The target is a type II toxin-antitoxin system toxin of the RelE/ParE family.

Target sequence: MRYSVSVSDLAYEQYDKFLDYIYHTLLNPQAADSLMQDFDATIGILGMQAESFGYCKSEHLRKQGFHKIHFKRHRYLFVYRVKQDSVIVEGMYHELQDYENAIG

Starting nanobody binder, numbered sequentially along the chain: EVQVVESGGGLVQPGGSLRLSCAASGFTSPGDYISYGWYRQAPGNQHERVAIIYSNDGIKYPDSVKGRFTISRDNAKNTGYLQMNSLKSEDTAVYYCAAIDQGGTITYYWGQGTQVTVSS

The two are predicted to dock like this:
């Protein structure tokens, strides 16, 4: 099944901040390029099989239909929802963040 | 309704070439807000982006295809292209086009995929 995948303004801002940190603080353009590739690959997985991944752990988020998907190569994840044939990426977080409390 | 349709896949020998096309339609955004990405999936593997051309004409390739694949687009026709040269057995996969509307909330629209088989 094919899903259109929308990236919310918040999720895109979070992505841009992670890239900026890697480029300008860690001075690692190869890692930034690898993250960009992993981001787009994860979007691709969501486009084909978004309902294959589990819900967030907290009951509040789970009841609202929030799923999570981990990036394969980097320690990031998307938090997203599925509505009919659309996926909405609501946020992008590092795995070490307290992301389920940050989503609100 | 947004539609994305790939064409140009097929069977080729190692070292051969194929040109994939991605016909996109139904966007409300002007064509210069549309980016194109090409992705592939082989059995048992995660999706891999092999080329992207952004609305500002920025282009990115992963090392696995750099120098062999060339992405381009024709905004007047709402069509993206992927020229694949020097094909290897490792390039065997289903290839998907994403048309990416950047004229508002960034949205990826996918085609059905086209099979590329590189047979030694």
């Amino acid at each position: 099944m094919r899903y259109s995948v929308s990236v919310s303004d918040l999720a895109y801002e979070q992505y841009d901040k992670f890239l900026d940190y890697i480029y300008h603080t860690l001075l690692n353009p190869q890692a930034a390029d690898s993250l960009m590739q992993d981001f787009d690959a994860t979007i691709g997985i969501l486009g084909m099989q978004a309902e294959s991944f589990g819900y967030c752990k907290s009951e509040h988020l789970r009841k609202q239909g929030f799923h999570k998907i981990h990036f394969k190569r980097h320690r990031y994840l998307f938090v997203y929802r599925v509505k009919q044939d659309s996926v909405i990426v609501e946020g992008m977080y590092h795995e070490l963040q307290d992301y389920e409390n940050a989503i609100g | 309704e947004v539609q994305v349709v790939e064409s140009g896949g097929g069977l080729v020998q190692p070292g051969g070439s194929l040109r994939l096309s991605c016909a996109a339609s139904g966007f409300t955004s002007p064509g210069d807000y549309i980016s194109y990405g090409w992705y592939r999936q082989a059995p048992g593997n995660q999706h891999e982006r092999v080329a992207i051309i952004y609305s500002n004409d920025g282009i990115k390739y992963p090392d696995s295809v750099k120098g062999r694949f060339t992405i381009s687009r024709d905004n007047a026709k709402n069509t993206g292209y992927l020229q694949m040269n020097s094909l290897k057995s490792e390039d065997t996969a289903v290839y998907y086009c994403a048309a990416i509307d950047q004229g508002g909330t960034i949205t990826y629209y996918w085609g059905q995929g086209t099979q590329v088989t590189v047979s030694s």

All structures and binding outcomes here are computed predictions, not measurements.

We begin with the binder substitutions Ile106Asp and Tyr109Leu, in the CDR3 loop. The starting design, our first reference, cannot be placed reliably on the target, so its contacts are unknown. Predicted binding is diminished by the pair. The mutant has no dependable pose either, leaving no contacts to explain the result.

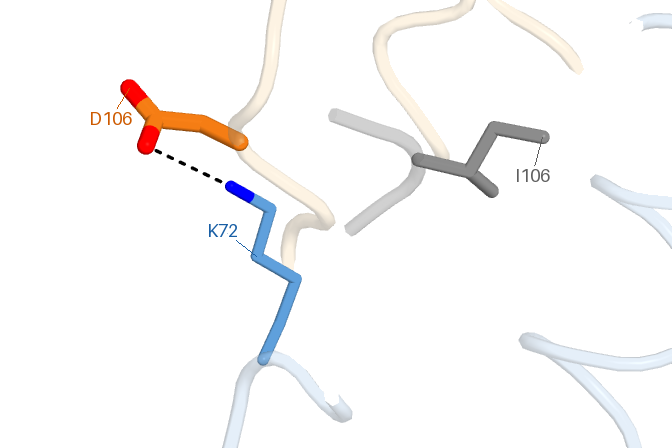
Ile106Asp near target Lys72, with the old binder laid onto the new pose; the old side chain is gray, the new one orange and target residues blue. Dashes in these pictures mark polar contacts in a single prediction; some don't hold up in repeat predictions, and the text doesn't count them.

If Thr105Ile and Tyr108Phe are applied to the starting binder, binding is expected to go down. Each removes a hydroxyl from CDR3, but the pose remains uncertain, so we cannot say whether a hydrogen bond is lost.

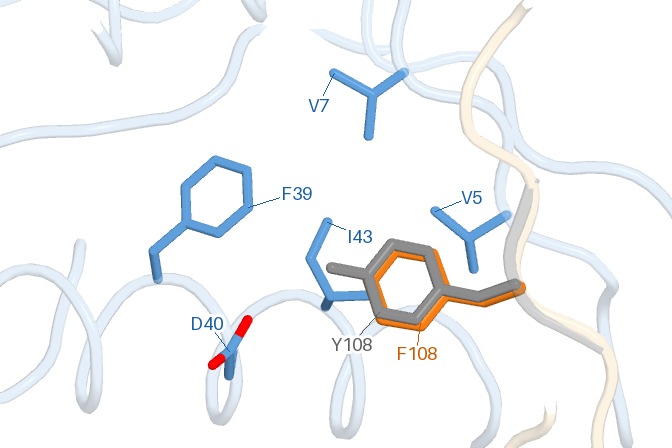
Tyr108Phe with target Val5, Val7, Phe39, Asp40 and Ile43.

In the presence of Tyr54Asn in CDR2 and Tyr109Leu in CDR3, modelled binding appears diminished. Both give up an aromatic ring, though again no trustworthy structure shows why that might matter.

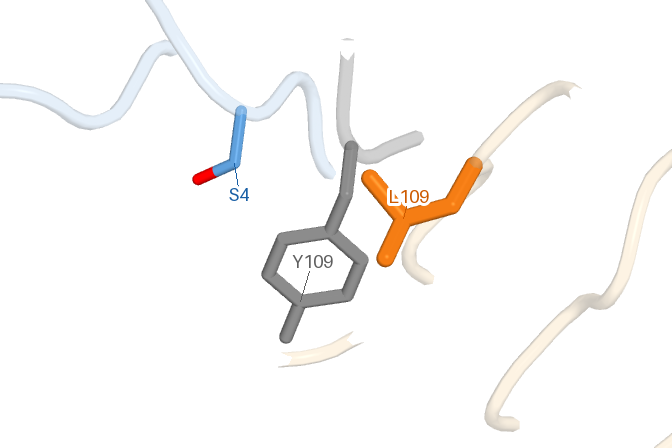
Tyr109Leu beside target Ser4.

Next, Thr107Lys and Tyr108Phe are examined, adding a positive charge to CDR3 and removing hydroxyls. Predicted binding is diminished, and the starting design remains the reference. The placement is still too uncertain to suggest a cause.

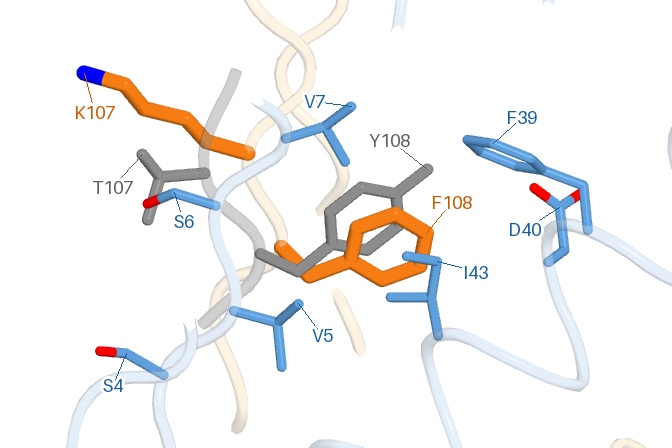
Thr107Lys and Tyr108Phe with target Ser4 to Val7, Phe39, Asp40 and Ile43.

If Asn56Asp and Lys60Arg are applied to CDR2, binding is predicted to go up. This mutant becomes the reference, and it has a credible pose. Arg60 forms a salt bridge with target Asp33 and rests against target Met36, while Asp56 makes no lasting contact. Arginine's broad guanidinium group pairs well with a carboxylate and may explain the gain, although the substitutions are not tested separately.

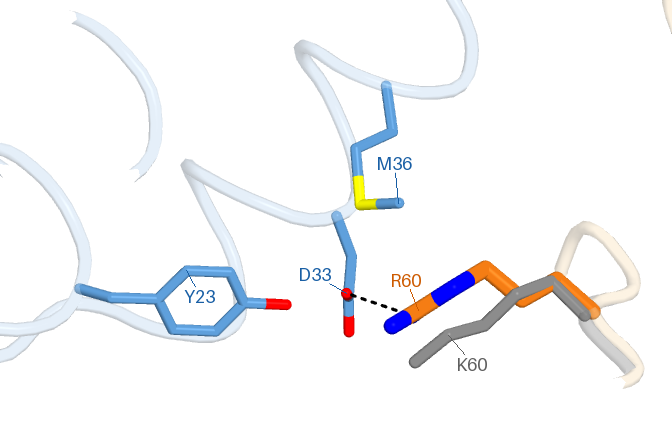
Lys60Arg with target Tyr23, Asp33 and Met36.

Now consider Ile59Thr and Ile106Thr. Ile59 has no stable partner, whereas Ile106 shares a backbone hydrogen bond with target Val7 and lies against target Tyr12. With both substitutions present, predicted binding appears essentially unaffected, and the reference stays. Thr106 loses the Tyr12 contact but keeps the backbone bond, which suggests that the main chain does much of the work here.

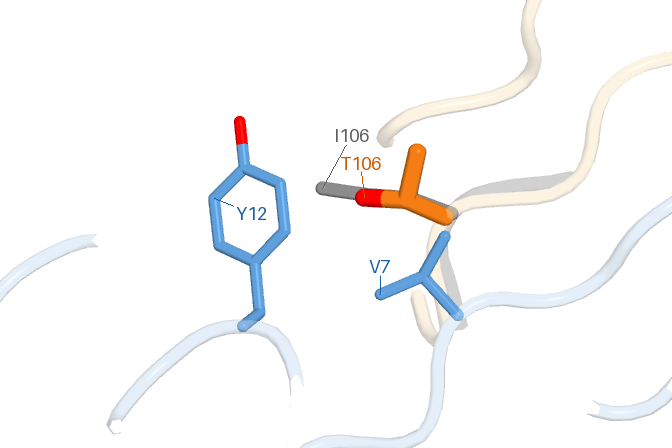
Ile106Thr with target Val7 and Tyr12.

Here Gly31Pro and Ser35Asn are examined, at CDR1 positions with no steady hold on the target. Computed binding is about the same, so neither is kept. The new residues also find no partner. Elsewhere, binder Gln46 gains contact with target Ala41, while binder Tyr39, Arg60 and Trp110 lose their respective contacts with target Gly44, Met36 and Tyr3, apparently at little net cost.

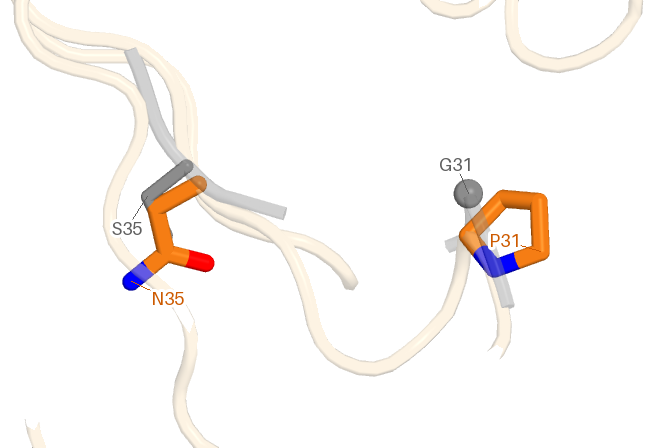
Gly31Pro and Ser35Asn, with no target residue close enough to draw.

The next mutant carries Tyr61Phe and Tyr108Arg. Tyr61 only grazes target Gln37. Tyr108 pairs its backbone with target Val5, hydrogen-bonds to target Asp40 and leans on target Ile43. If these substitutions are applied, predicted binding falls sharply, and no reliable pose remains. Losing a ring that links the target's strand and helix is the likelier cause, but Phe61 may contribute.

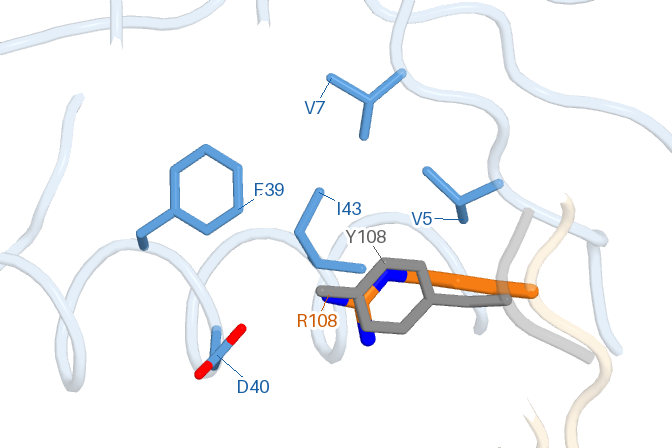
Tyr108Arg laid onto the reference pose, with target Val5, Val7, Phe39, Asp40 and Ile43.

Arg60Lys and Tyr109Arg replace, respectively, the partner of target Asp33 and Met36 and a ring lying against target Ser4. In their presence, modelled binding appears greatly diminished. The binder can no longer be placed with confidence. Either change could be responsible: lysine at 60 also accompanies the earlier uncertain poses, and arginine may be a poor stand-in for the ring at 109.

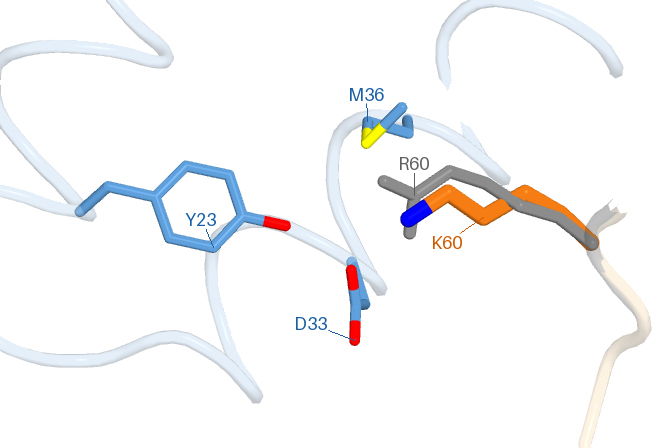
Arg60Lys laid onto the reference pose, with target Tyr23, Asp33 and Met36.

We now examine Asp32Glu and Thr105Ile. Asp32 has no consistent contact, and Thr105 just brushes target Ser6, Val7 and Asp9. Predicted binding is practically unaffected, and the reference is retained. Glu32 and Ile105 behave like their predecessors, although binder Arg60 slips off target Met36. Both positions seem peripheral enough to tolerate these changes.

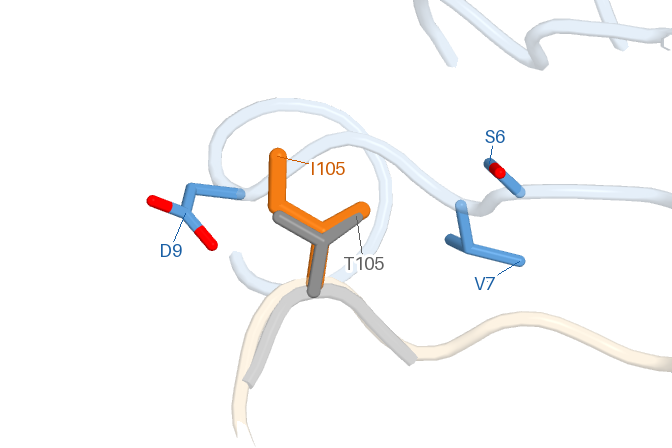
Thr105Ile with target Ser6, Val7 and Asp9.

Asp56Asn restores the original residue at a position without a partner, and Arg60Ser removes the side chain that reaches target Asp33 and Met36. If both are applied, binding is expected to go up, making this the new reference. Asn56 remains unengaged, and Ser60 lightly touches target Gln37. Binder Arg49 trades its salt bridge with target Asp40 for a hydrogen bond to Gln37, while binder Ile52 settles against Asp40 and binder Tyr54 hydrogen-bonds to it.

This mutant differs from the start only by Lys60Ser, so the bridge to Asp33 is dispensable. A small side chain may let CDR2 sit more favorably against the target's helix.

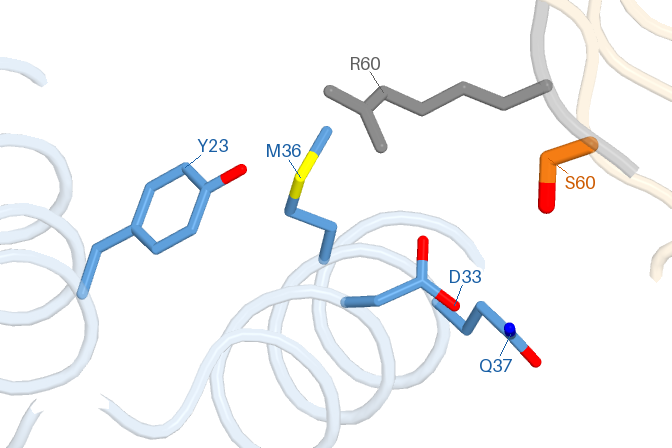
Arg60Ser with target Tyr23, Asp33, Met36 and Gln37.

Ser55Gly and Gln102Thr alter residues that make no sustained target contact. In their presence, predicted binding appears much diminished. The new residues make none either, but binder Arg49 swings from target Gln37 back to Asp40, and binder Ile52 loses its contact with Asp40. The effect is probably indirect and cannot be assigned to either substitution.

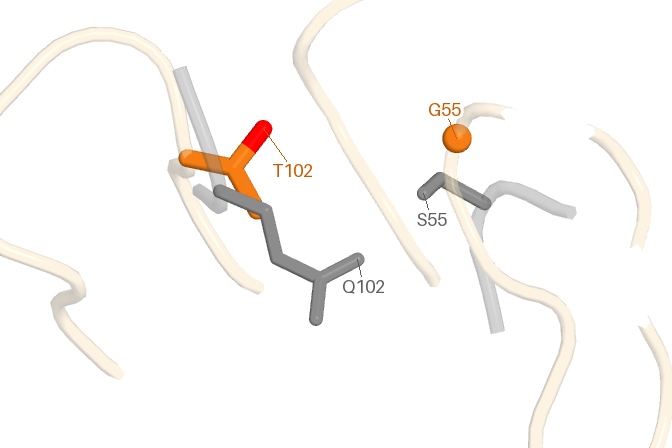
Ser55Gly and Gln102Thr, with no target residue close enough to draw.

Here Ile52Leu and Ser60Asp are examined; Ile52 sits against target Asp40, and Ser60 skims target Gln37. Computed binding is diminished by the pair. Leu52 scarcely reaches Asp40, and Asp60 holds no contact. Leucine's different branching may loosen the fit, and a new carboxylate may be unwelcome near the acidic target residues Asp33 and Asp40.

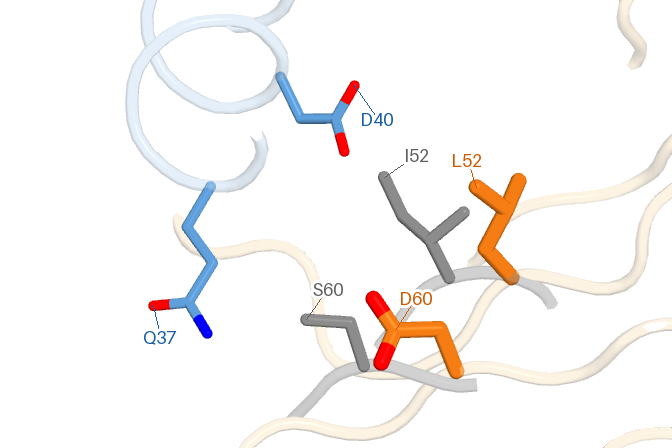
Ile52Leu and Ser60Asp with target Gln37 and Asp40.

Take next Tyr54Lys with Ser55Gly. Tyr54 hydrogen-bonds to target Asp40, while Ser55 has no partner. If these are applied, predicted binding goes up markedly, and both are carried into the new reference. Lys54 forms a salt bridge with Asp40, and Gly55 makes no stable contact. Charge pairing is a plausible reason, especially as Gly55 also occurs in a much poorer mutant, though glycine's flexibility could help in this setting.

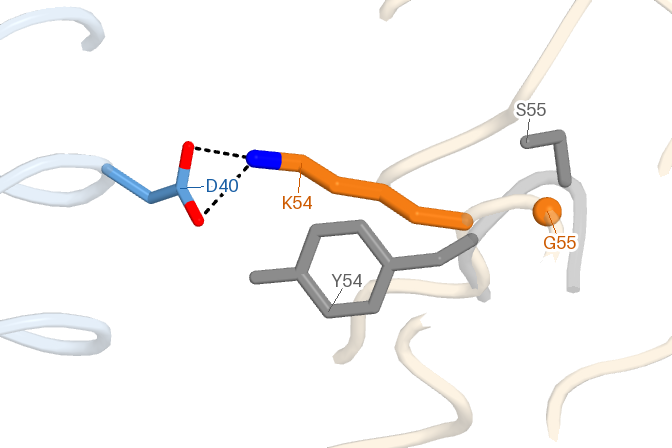
Tyr54Lys and Ser55Gly with target Asp40.

Ile52Pro and Tyr109Ala replace side chains resting on target Asp40 and Ser4, respectively. In their presence, modelled binding appears severely diminished, and the pose becomes uncertain. Proline may distort the backbone leading into CDR2, while alanine offers far less surface than tyrosine; either might account for the loss.

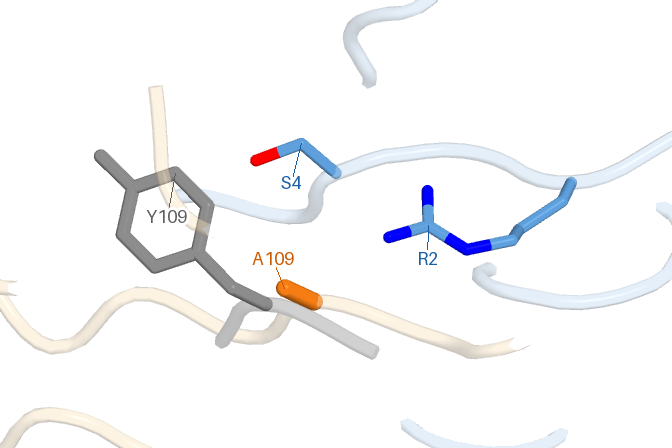
Tyr109Ala with target Arg2 and Ser4.

Now Ile106Tyr and Tyr108Val are examined. The old residues pair with the target's backbone at Val7 and Val5, and between them touch target Tyr12, Asp40 and Ile43. Predicted binding is greatly diminished, with no dependable pose. Tyrosine may be too bulky at 106, and valine at 108 lacks both the reach and the hydroxyl to engage Asp40.

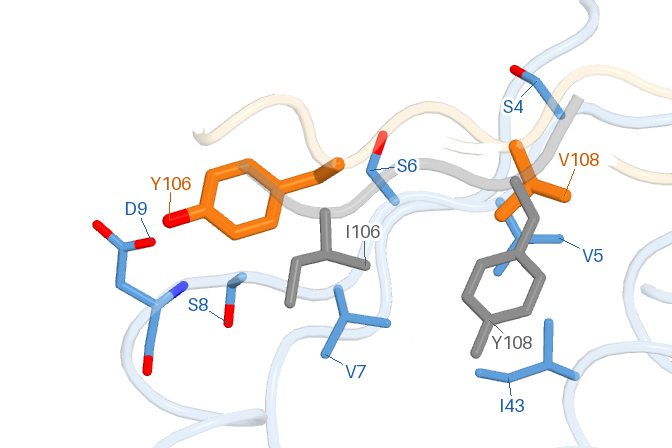
Ile106Tyr and Tyr108Val laid onto the reference pose, with target Ser4 to Asp9 and Ile43.

Lys54Tyr and Ile106Val change the salt-bridge partner of target Asp40 and the residue that meets target Val7 and Tyr12. If they are applied, binding is expected to go down. Tyr54 hydrogen-bonds to Asp40 and touches target Met36, while Val106 preserves isoleucine's contacts. This points to the lost charge at 54, though valine's smaller size may also count.

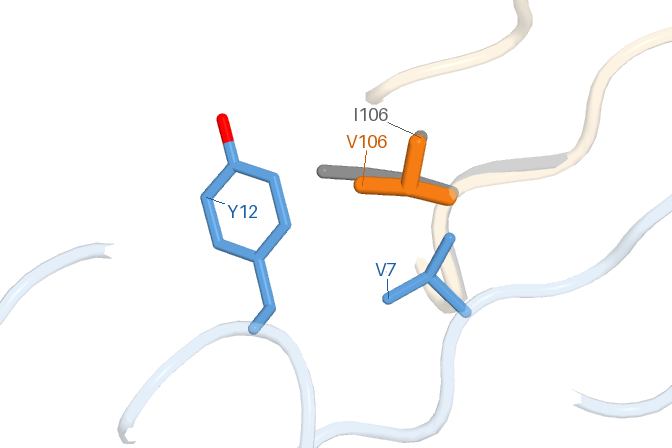
Ile106Val with target Val7 and Tyr12.

Consider Thr107Gly with Tyr108Val. Thr107 lies against target Ser6 and hydrogen-bonds to it, and Tyr108 engages target Val5, Asp40 and Ile43. With these substitutions present, predicted binding appears far weaker, and the binder has no convincing placement. Glycine may loosen the strand pairing, and Val108 is shared with another large loss, but neither is tested alone.

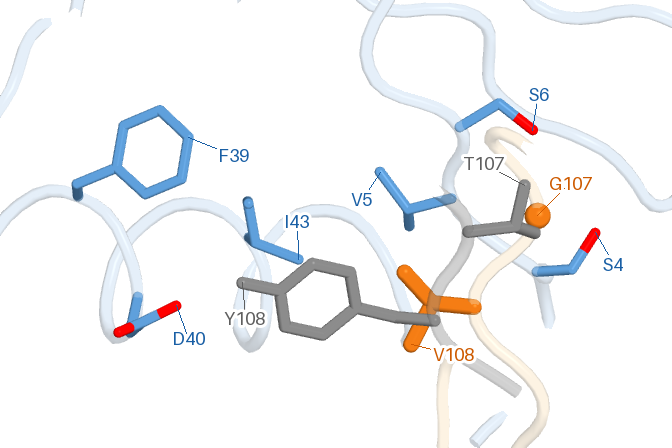
Thr107Gly and Tyr108Val laid onto the reference pose, with target Ser4 to Ser6, Phe39, Asp40 and Ile43.

The best design overall carries Tyr54Lys, Ser55Gly and Lys60Ser, and is predicted to bind far better than the start, with a confidently modelled interface.

Its sequence: EVQVVESGGGLVQPGGSLRLSCAASGFTSPGDYISYGWYRQAPGNQHERVAIIKGNDGISYPDSVKGRFTISRDNAKNTGYLQMNSLKSEDTAVYYCAAIDQGGTITYYWGQGTQVTVSS

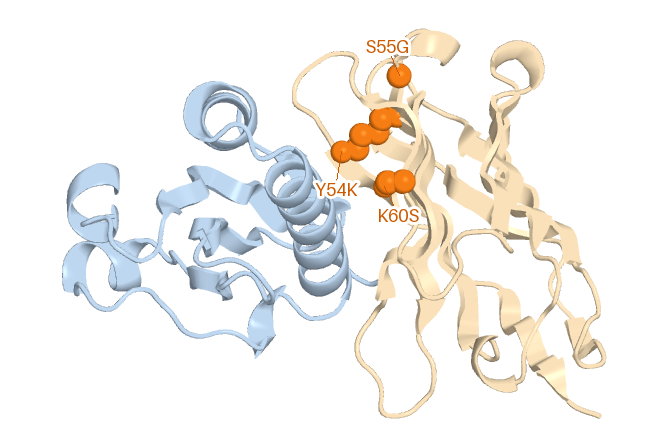
The whole final complex, with the target pale blue, the binder pale orange and side chains that differ from the start as orange spheres.

The predictions favor a binder that engages both a strand and a helix of this target. Along the strand, binder positions 106 and 108 pair backbone to backbone with target Val7 and Val5. Position 106 suits a modest branched side chain such as isoleucine, with threonine apparently tolerated. Thr107 supplies a hydrogen bond to target Ser6, and Tyr109 covers target Ser4. Aromatic residues connect the two surfaces: Tyr108 reaches target Asp40 and Ile43, and Trp110 bonds to the backbone of target Tyr3 while lying over target Ile43, Gly44 and Gly47.

On the helix, target Asp40 is the focus. The models favor a positive lysine at binder position 54, alongside Gly55, with a close-fitting isoleucine at 52 and a small, neutral serine at 60. The binder's framework also takes part, with Tyr39 meeting target Asp40 and Gly44, and Gln46, His47 and Arg49 meeting target Lys72, Met48 and Gln37, respectively.

The predictions argue against replacing Tyr108 or Tyr109, placing a bulky or acidic residue at 106, swapping out Ile52 or Thr107, and adding a negative charge at 60. Each of these cautions rests on paired substitutions, so the share of any single residue remains an inference.